The target is a Barstar (barnase inhibitor) domain-containing protein from Burkholderia.

Target sequence: MMLDRPGLYVTDSDEAKRIAEECGRGDWLVVFLPAGIASKEQFFDAIRSTCPLDPPLCSNRSWDALADSLSSGLDEIEHERIAIFWPNSDCLSAVEPEAFAIATDILIDLCVTLADPDVTGSRAKTLLVVQTPGRV

Starting minibinder sequence: SVELLIEAADNVSDDGPLRQKAYEYLARYLVWGRNDSAAEVLRKFVKAGGEAKKVAKVKRLIKARLGKAVLALAEQ

Here is the predicted structure of the unmutated complex.
Amino acid sequence: MMLDRPGLYVTDSDEAKRIAEECGRGDWLVVFLPAGIASKEQFFDAIRSTCPLDPPLCSNRSWDALADSLSSGLDEIEHERIAIFWPNSDCLSAVEPEAFAIATDILIDLCVTLADPDVTGSRAKTLLVVQTPGRV
Amino acid sequence: SVELLIEAADNVSDDGPLRQKAYEYLARYLVWGRNDSAAEVLRKFVKAGGEAKKVAKVKRLIKARLGKAVLALAEQ
């Protein structure tokens, strides 16, 4: 996996650990989502508790509000390299597959959007999203 | 609906900064939903005195996510 290529990657635990260690040696903002996200509400709570947001998210209803708030929050921080680790991603995909698909699509869209200097108006950002399906 | 959201923003109190914030956030929200009505809301943001840096950001988002034609409408 190329750390300079923004995108969403599905990995095993050993590979996720190697990526996290490599990011720790560089100048990365590293975010770990809590394990066991199994609902839309829990995904929103995870984002609120771990990620920069602008504006703050006041409800769990709108995916578009989450996408906007997270995009702006990540754009505003000084870090140009950001990694979001999503452990046990199969918990959401198994329990609420439509929410998993939407959340995944938003994260992929953010990787593309933040990499576009026309969007950021400044330097492009590298967002890596590392999903790690886990075992029960 | 979008019309109700725009009406709500139009009816924000006389506090100019709060109304500007409402239009800014609504325009961004509509861009993420790929809704071309973001163009109308951006024009309202400009008319309400929106900060040039924030207006430029919304324009870049409109161009990237909604296309040049929608950006042209936003700039009328």
């Amino acid at each position: 996996m190329m750390l300079d290529r923004p995108g969403l990657y599905v990995t095993d635990s050993d590979e996720a650990k190697r990526i996290a260690e490599e990011c720790g040696r560089g100048d990365w903002l590293v975010v770990f989502l809590p394990a066991g996200i199994a609902s839309k509400e829990q995904f929103f709570d995870a984002i609120r508790s771990t990620c920069p947001l602008d504006p703050p998210l006041c409800s769990n209803r709108s995916w578009d509000a989450l996408a906007d708030s997270l995009s702006s929050g990540l754009d505003e921080i000084e870090h140009e390299r950001i990694a979001i680790f999503w452990p046990n991603s199969d918990c959401l995909s198994a329990v609420e597959p439509e929410a998993f698909a939407i959340a995944t699509d938003i994260l992929i869209d953010l990787c593309v959007t933040l990499a576009d200097p026309d969007v950021t108006g400044s330097r492009a950002k590298t967002l890596l999203v590392v999903q790690t399906p886990g075992r029960v | 609906s979008v019309e109700l959201l725009i009406e709500a923003a139009d009816n924000v109190s006389d506090d100019g900064p709060l109304r500007q914030k409402a239009y800014e956030y609504l325009a961004r929200y509509l861009v993420w939903g790929r809704n071309d009505s973001a163009a109308e809301v951006l024009r309202k943001f400009v008319k309400a005195g929106g900060e040039a840096k924030k207006v430029a950001k919304v324009k870049r988002l409109i161009k990237a996510r909604l296309g040049k034609a929608v950006l042209a409408l936003a700039e009328q």

All structures and binding effects here are computed, and only experiments could confirm them.

We begin with A27G, in the binder's second helix, where Ala27 has no lasting contact with the target. The mutation is predicted to be harmless, with no real gain either. Glycine makes no contact, and the lost methyl group seems dispensable. The starting design remains our template, the best design so far, on which each mutant is built and against which it is judged.

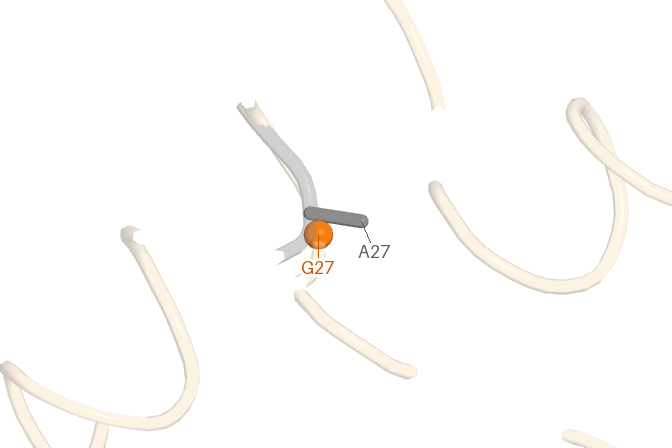
A27G, with the old side chain gray and the new one orange; target residues, blue in other close-ups, are too distant to appear. Here and below, any dashes link polar atoms that lie close in one sampled model; the discussion ignores those that don't recur across predictions.

On the same helix, take R28S/W32M. The binder's Arg28 packs against the target's Asp68, forms a salt bridge with it, and hydrogen-bonds to Ser72 and the backbone of Asp54. The binder's Trp32 lies across the target's Ala67, Asp68, Ser71, Asp109, Leu110 and Thr113. Computed binding goes down sharply. The mutant cannot be placed reliably on the target. Losing both a charge and a broad ring is a plausible cause, but we cannot divide the blame.

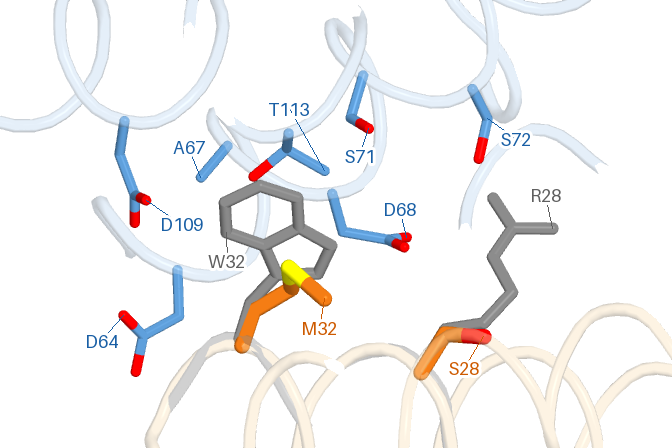
R28S/W32M laid onto the template's pose, near target residues including Asp68, Ser72 and Asp109.

V31I adds a methylene group to the binder's Val31, another second-helix residue without a steady target partner. This is predicted to be harmful. No dependable bound arrangement emerges, and the contacts do not explain the loss.

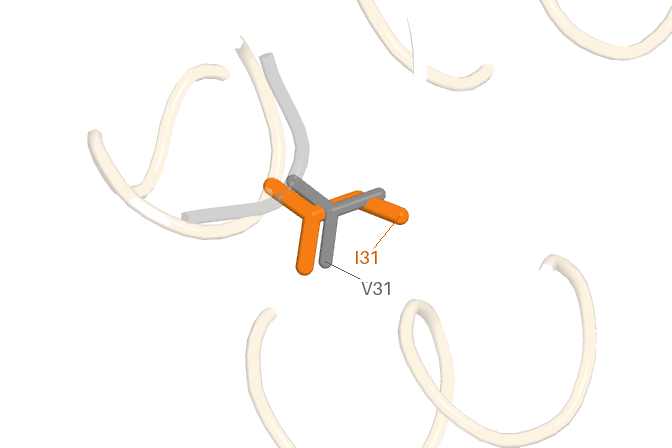
V31I, with no target residue close enough to draw.

Y29V/R60M involves two binder helices. Tyr29, in the second, rests on the target's Asp64 and Ala65. Arg60, in the fourth, hydrogen-bonds to the backbone of the target's Asp118 and Val119, and touches both along with Gly121. Computed binding goes down, and the binder's placement becomes uncertain. Methionine cannot supply arginine's hydrogen bonds, and valine has less reach than tyrosine, so either could contribute.

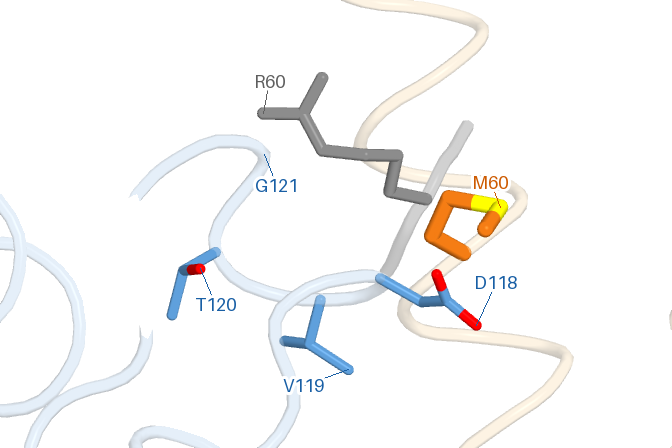
The R60M mutation of Y29V/R60M, beside the target's Asp118, Val119, Thr120 and Gly121.

R60Q changes only the arginine that holds that stretch of target backbone. The prediction is that it does harm, with no trustworthy pose to inspect. Glutamine can donate hydrogen bonds but is shorter and neutral, which suggests that reach or positive charge matters here. That would make sense at the end of a target helix, where backbone carbonyls are exposed.

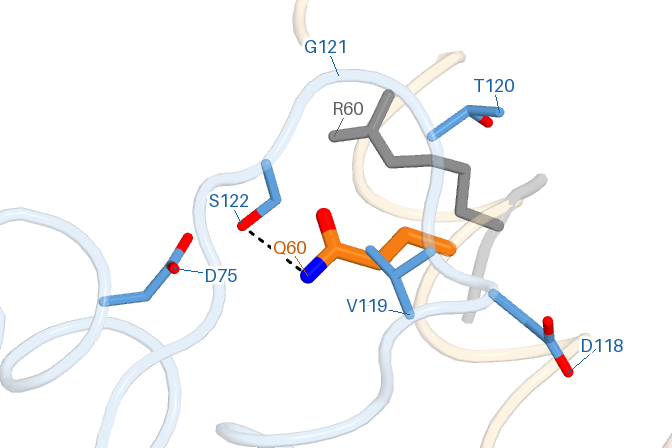
R60Q with the target's Asp75 and the stretch from Asp118 to Ser122.

Now consider R28K/W32S, which replaces the binder's arginine at the target's Asp68 and the tryptophan spanning the helices around Ala67 and Leu110. There is a large drop in computed binding, and the complex is poorly defined. Lysine keeps the charge while serine gives up nearly all of the ring's surface, so a positive charge at position 28 is apparently not enough to sustain this pair.

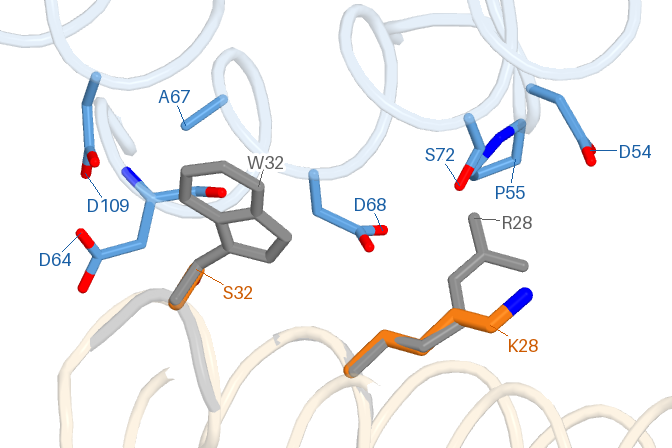
R28K/W32S superimposed on the template's pose, with target residues including Asp54, Asp68 and Asp109.

With R28Y, we alter just the binder residue that links the target's Asp54, Asp68 and Ser72. It is predicted to be very harmful. We have no reliable new contacts to read, but tyrosine cannot form a salt bridge, and its rigid ring probably fits this polar site poorly.

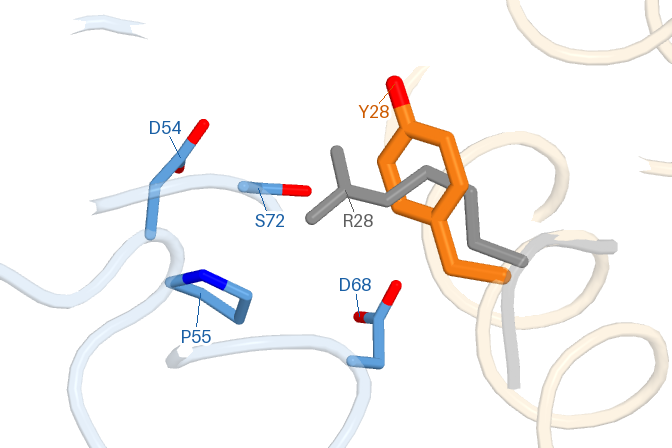
R28Y laid onto the template's pose, among the target's Asp54, Pro55, Asp68 and Ser72.

R28H/R60M exchanges both of these binder arginines, one paired with the target's Asp68 and the other with the backbone of Asp118 and Val119. Computed binding falls steeply, leaving no convincing docked structure. Histidine is short and mostly neutral, and methionine is nonpolar, so both polar attachments may be weakened.

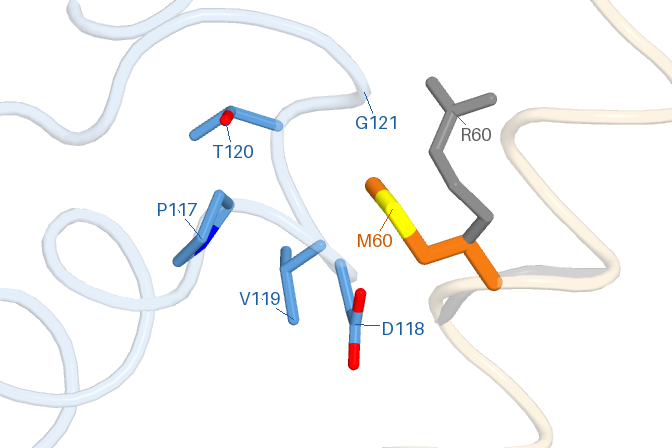
R60M from R28H/R60M, overlaid on the template's pose beside target residues Pro117 through Gly121.

Out in a binder loop, E51D shortens Glu51, which makes no persistent contact with the target. Computed binding is essentially unchanged. Aspartate finds no partner either, and keeping the same charge away from the interface presumably disturbs little.

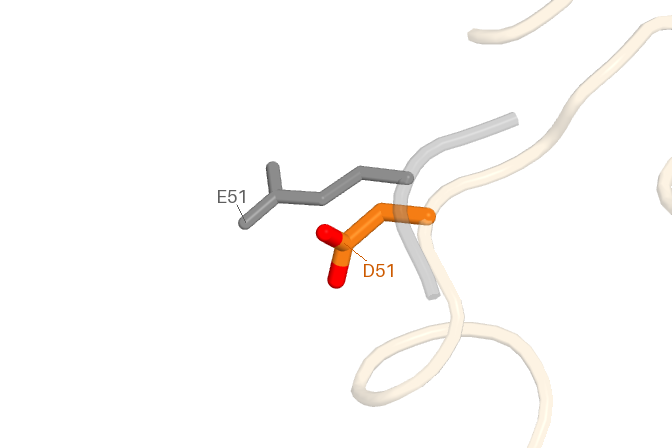
E51D in its loop, with no target residue within drawing range.

In W32N/R60H, the binder trades the ring that covers the target's Ala67 and Leu110, along with the arginine that reaches Asp118 and Val119. Together the mutations are predicted to be strongly harmful. The binding mode is unresolved. Both replacements are shorter, so lost packing and lost hydrogen bonds are each reasonable suspects.

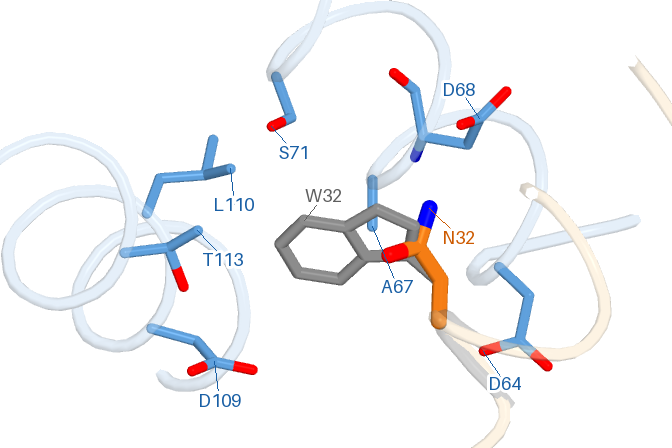
W32N from W32N/R60H, placed on the template's pose near target residues including Ala67, Ser71 and Leu110.

What about R28K alone? It keeps a positive charge where the binder's Arg28 meets the target's Asp54, Asp68 and Ser72. Computed binding goes far down, and no pose is secure. The likely lesson is geometry: arginine's flat guanidinium group can hydrogen-bond across several partners in a way that lysine's compact amine cannot reproduce.

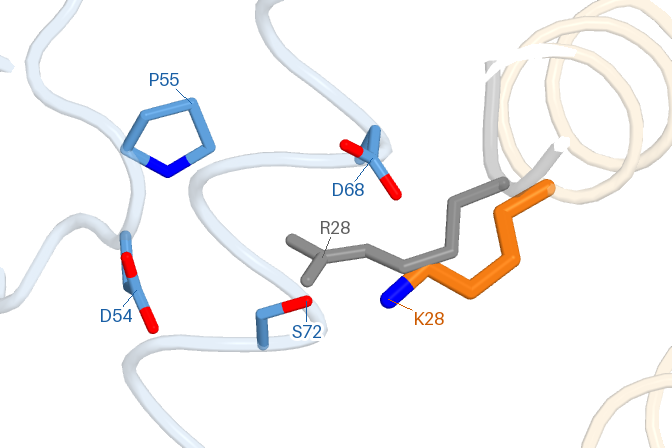
R28K with the target's Asp54, Pro55, Asp68 and Ser72.

R65K makes the same exchange in the binder's fourth helix, where Arg65 forms a salt bridge with the target's Asp109. Here computed binding goes up substantially. Lys65 keeps that bridge and also packs against and hydrogen-bonds to the target's Thr113. Meanwhile Arg34, in a binder loop, gains its own salt bridge to Asp109. The smaller side chain may fit better beside Thr113 while leaving room for Arg34. We carry R65K forward in the new template.

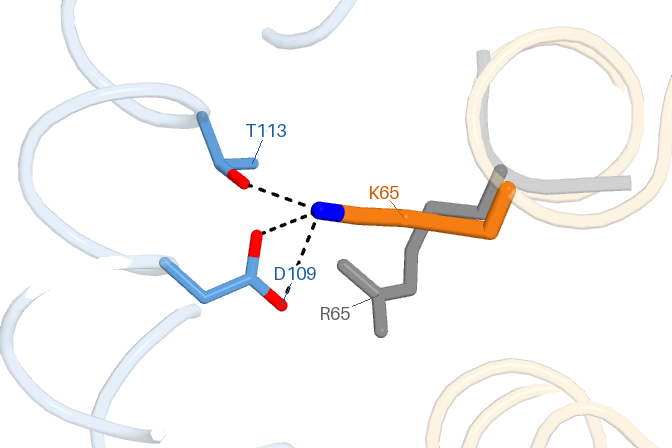
R65K beside the target's Asp109 and Thr113.

On this template, R28P puts proline in place of the binder arginine that engages the target's Asp54, Asp68 and Ser72. The predicted harm is severe, and the binder has no well-defined position. Proline may distort the helix, but since tyrosine and lysine also fare badly, losing the guanidinium group is the simplest shared explanation.

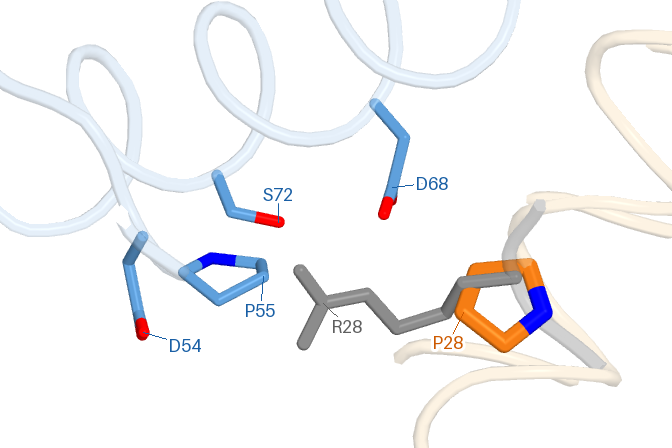
R28P and the target's Asp54, Pro55, Asp68 and Ser72.

A27G/Y29I combines two second-helix mutations, at Ala27, which has no steady partner, and Tyr29, which leans on the target's Asp64 and Ala65. The pair is predicted to be helpful. Gly27 stays out of contact, while Ile29 keeps tyrosine's partners and adds the target's Asp68. The binder's Trp32 gains packing against the target's Asp64 and Asp109, and the binder's Ala64 now meets the target's Val119, although Lys65 loses its packing on Thr113.

A compact, branched side chain may let the helix settle closer. Because A27G was neutral earlier, Y29I is the likelier contributor, though we have not seen it alone. Both mutations join R65K in the template.

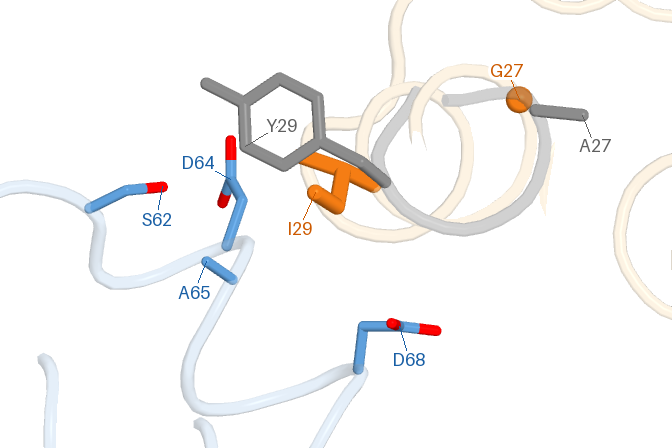
A27G/Y29I with the target's Ser62, Asp64, Ala65 and Asp68.

W32H puts a smaller aromatic ring at the binder's Trp32, which now touches the target's Asp64, Ala67, Asp68, Ser71, Asp109, Leu110 and Thr113. Computed binding drops a long way. His32 retains only Ala67 and Asp68. Elsewhere, the binder's Ala64 leaves the target's Val119 and Lys65 loses its hydrogen bond to Thr113, while Arg60 regains the target's Asp118. Histidine seems too small to span the two target helices as tryptophan does.

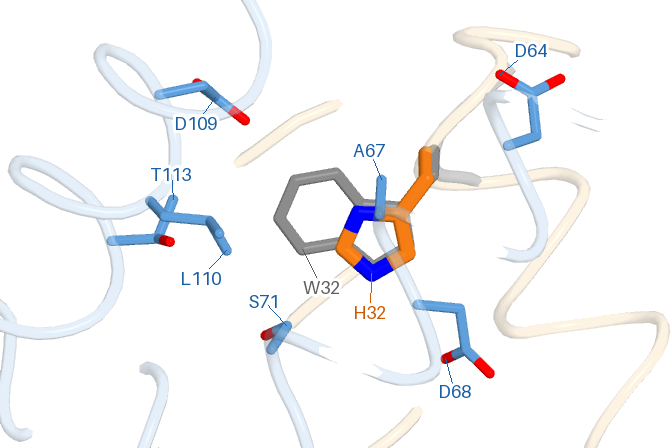
W32H among target residues including Ala67, Asp68, Asp109, Leu110 and Thr113.

W32R replaces that same tryptophan, whose target neighbors include Asp64, Asp68 and Asp109, with a long, positive side chain. This mutation is predicted to be highly harmful, and it yields no credible pose. Despite the surrounding acids, the site appears to need a broad ring to pack against, and opposite charge is no substitute.

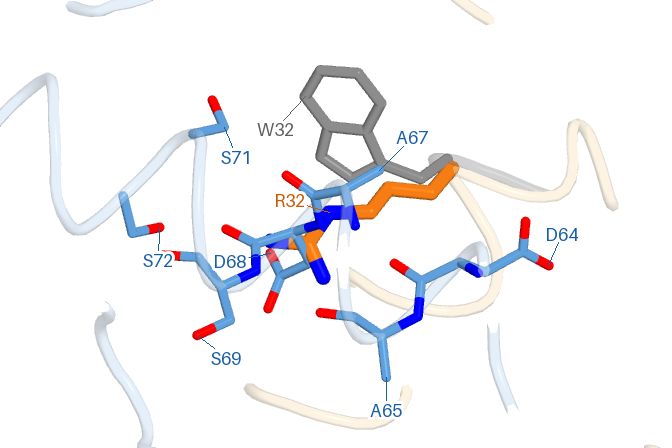
W32R overlaid on the template's pose, near target residues including Asp64, Asp68 and Ser71.

We return to the fourth helix with R60I. In the current template, Arg60 hydrogen-bonds to the backbone of the target's Val119 and Thr120 and rests against Val119. Computed binding goes down by a wide margin. The new contacts are uncertain, but isoleucine's side chain cannot donate hydrogen bonds. As with glutamine, the result points to a need for a long, charged donor.

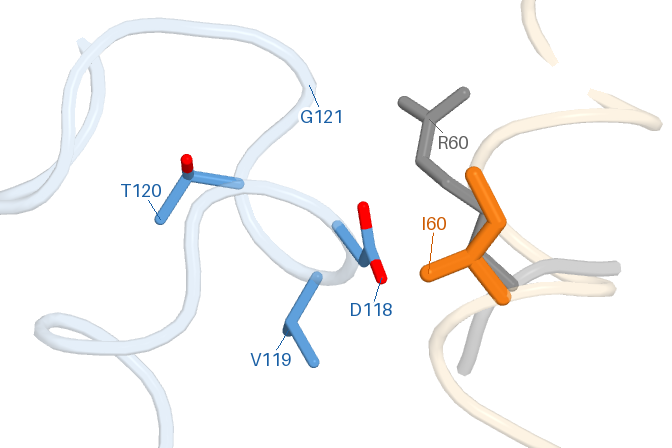
R60I beside the target's Asp118, Val119, Thr120 and Gly121.

G33Q/A64V enlarges two small binder residues: Gly33, in the second helix, which only grazes the target's Asp64, and Ala64, in the fourth, which touches the target's Val119. The combination is predicted to do considerable harm. Gln33 packs against Asp64, Val64 stays on Val119, and the binder's Arg60 adds contacts with the target's Asp118 and Gly121. However, Trp32 loses the target's Asp64 and Thr113. The extra bulk may shift the tryptophan from its seat, though we cannot say which mutation is responsible.

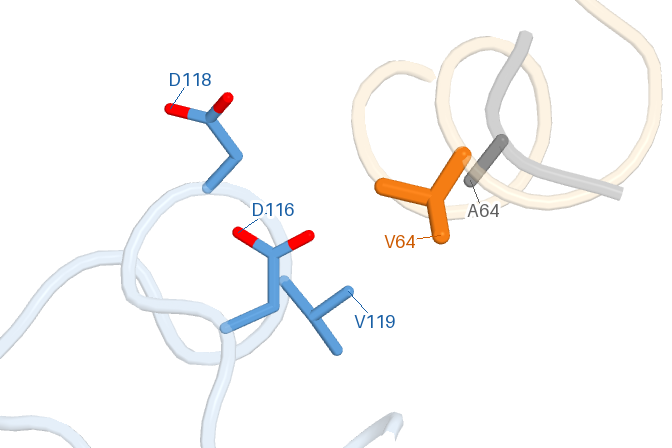
The A64V mutation of G33Q/A64V, with the target's Asp116, Asp118 and Val119.

The best design overall is therefore A27G/Y29I/R65K, with a confidently modelled interface and computed binding far above that of the start.

Its sequence: SVELLIEAADNVSDDGPLRQKAYEYLGRILVWGRNDSAAEVLRKFVKAGGEAKKVAKVKRLIKAKLGKAVLALAEQ

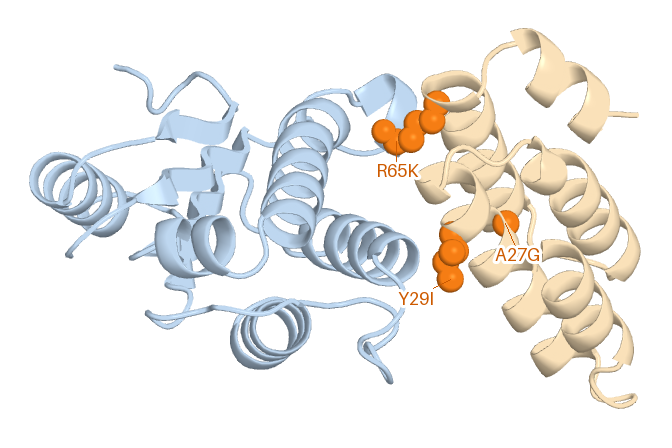
The whole final complex, with the target pale blue, the binder pale orange and the side chains changed by A27G/Y29I/R65K as orange spheres.

So what does this target want? The predictions favor a binder that meets its acidic surface with well-placed positive groups around one large aromatic ring. On the binder's second helix, that means tryptophan at 32, spanning two target helices, and specifically arginine at 28, joining the target's Asp54, Asp68 and Ser72. Isoleucine appears to suit position 29. On the fourth helix, they favor arginine at 60 for the target backbone around Val119, and lysine at 65 for the target's Asp109 and Thr113, with the binder's loop residue Arg34 sharing Asp109. The binder's Tyr25 and Lys57 also meet the target's Pro55 and Asp75, respectively, but their importance is untested.

The predictions argue against shrinking Trp32 or trading it for a charge, against neutral replacements for Arg60, against isoleucine at 31, and against enlarging binder positions 33 and 64 together. They also warn us not to treat arginine and lysine as interchangeable: the same swap sends computed binding sharply down at position 28 and sharply up at position 65.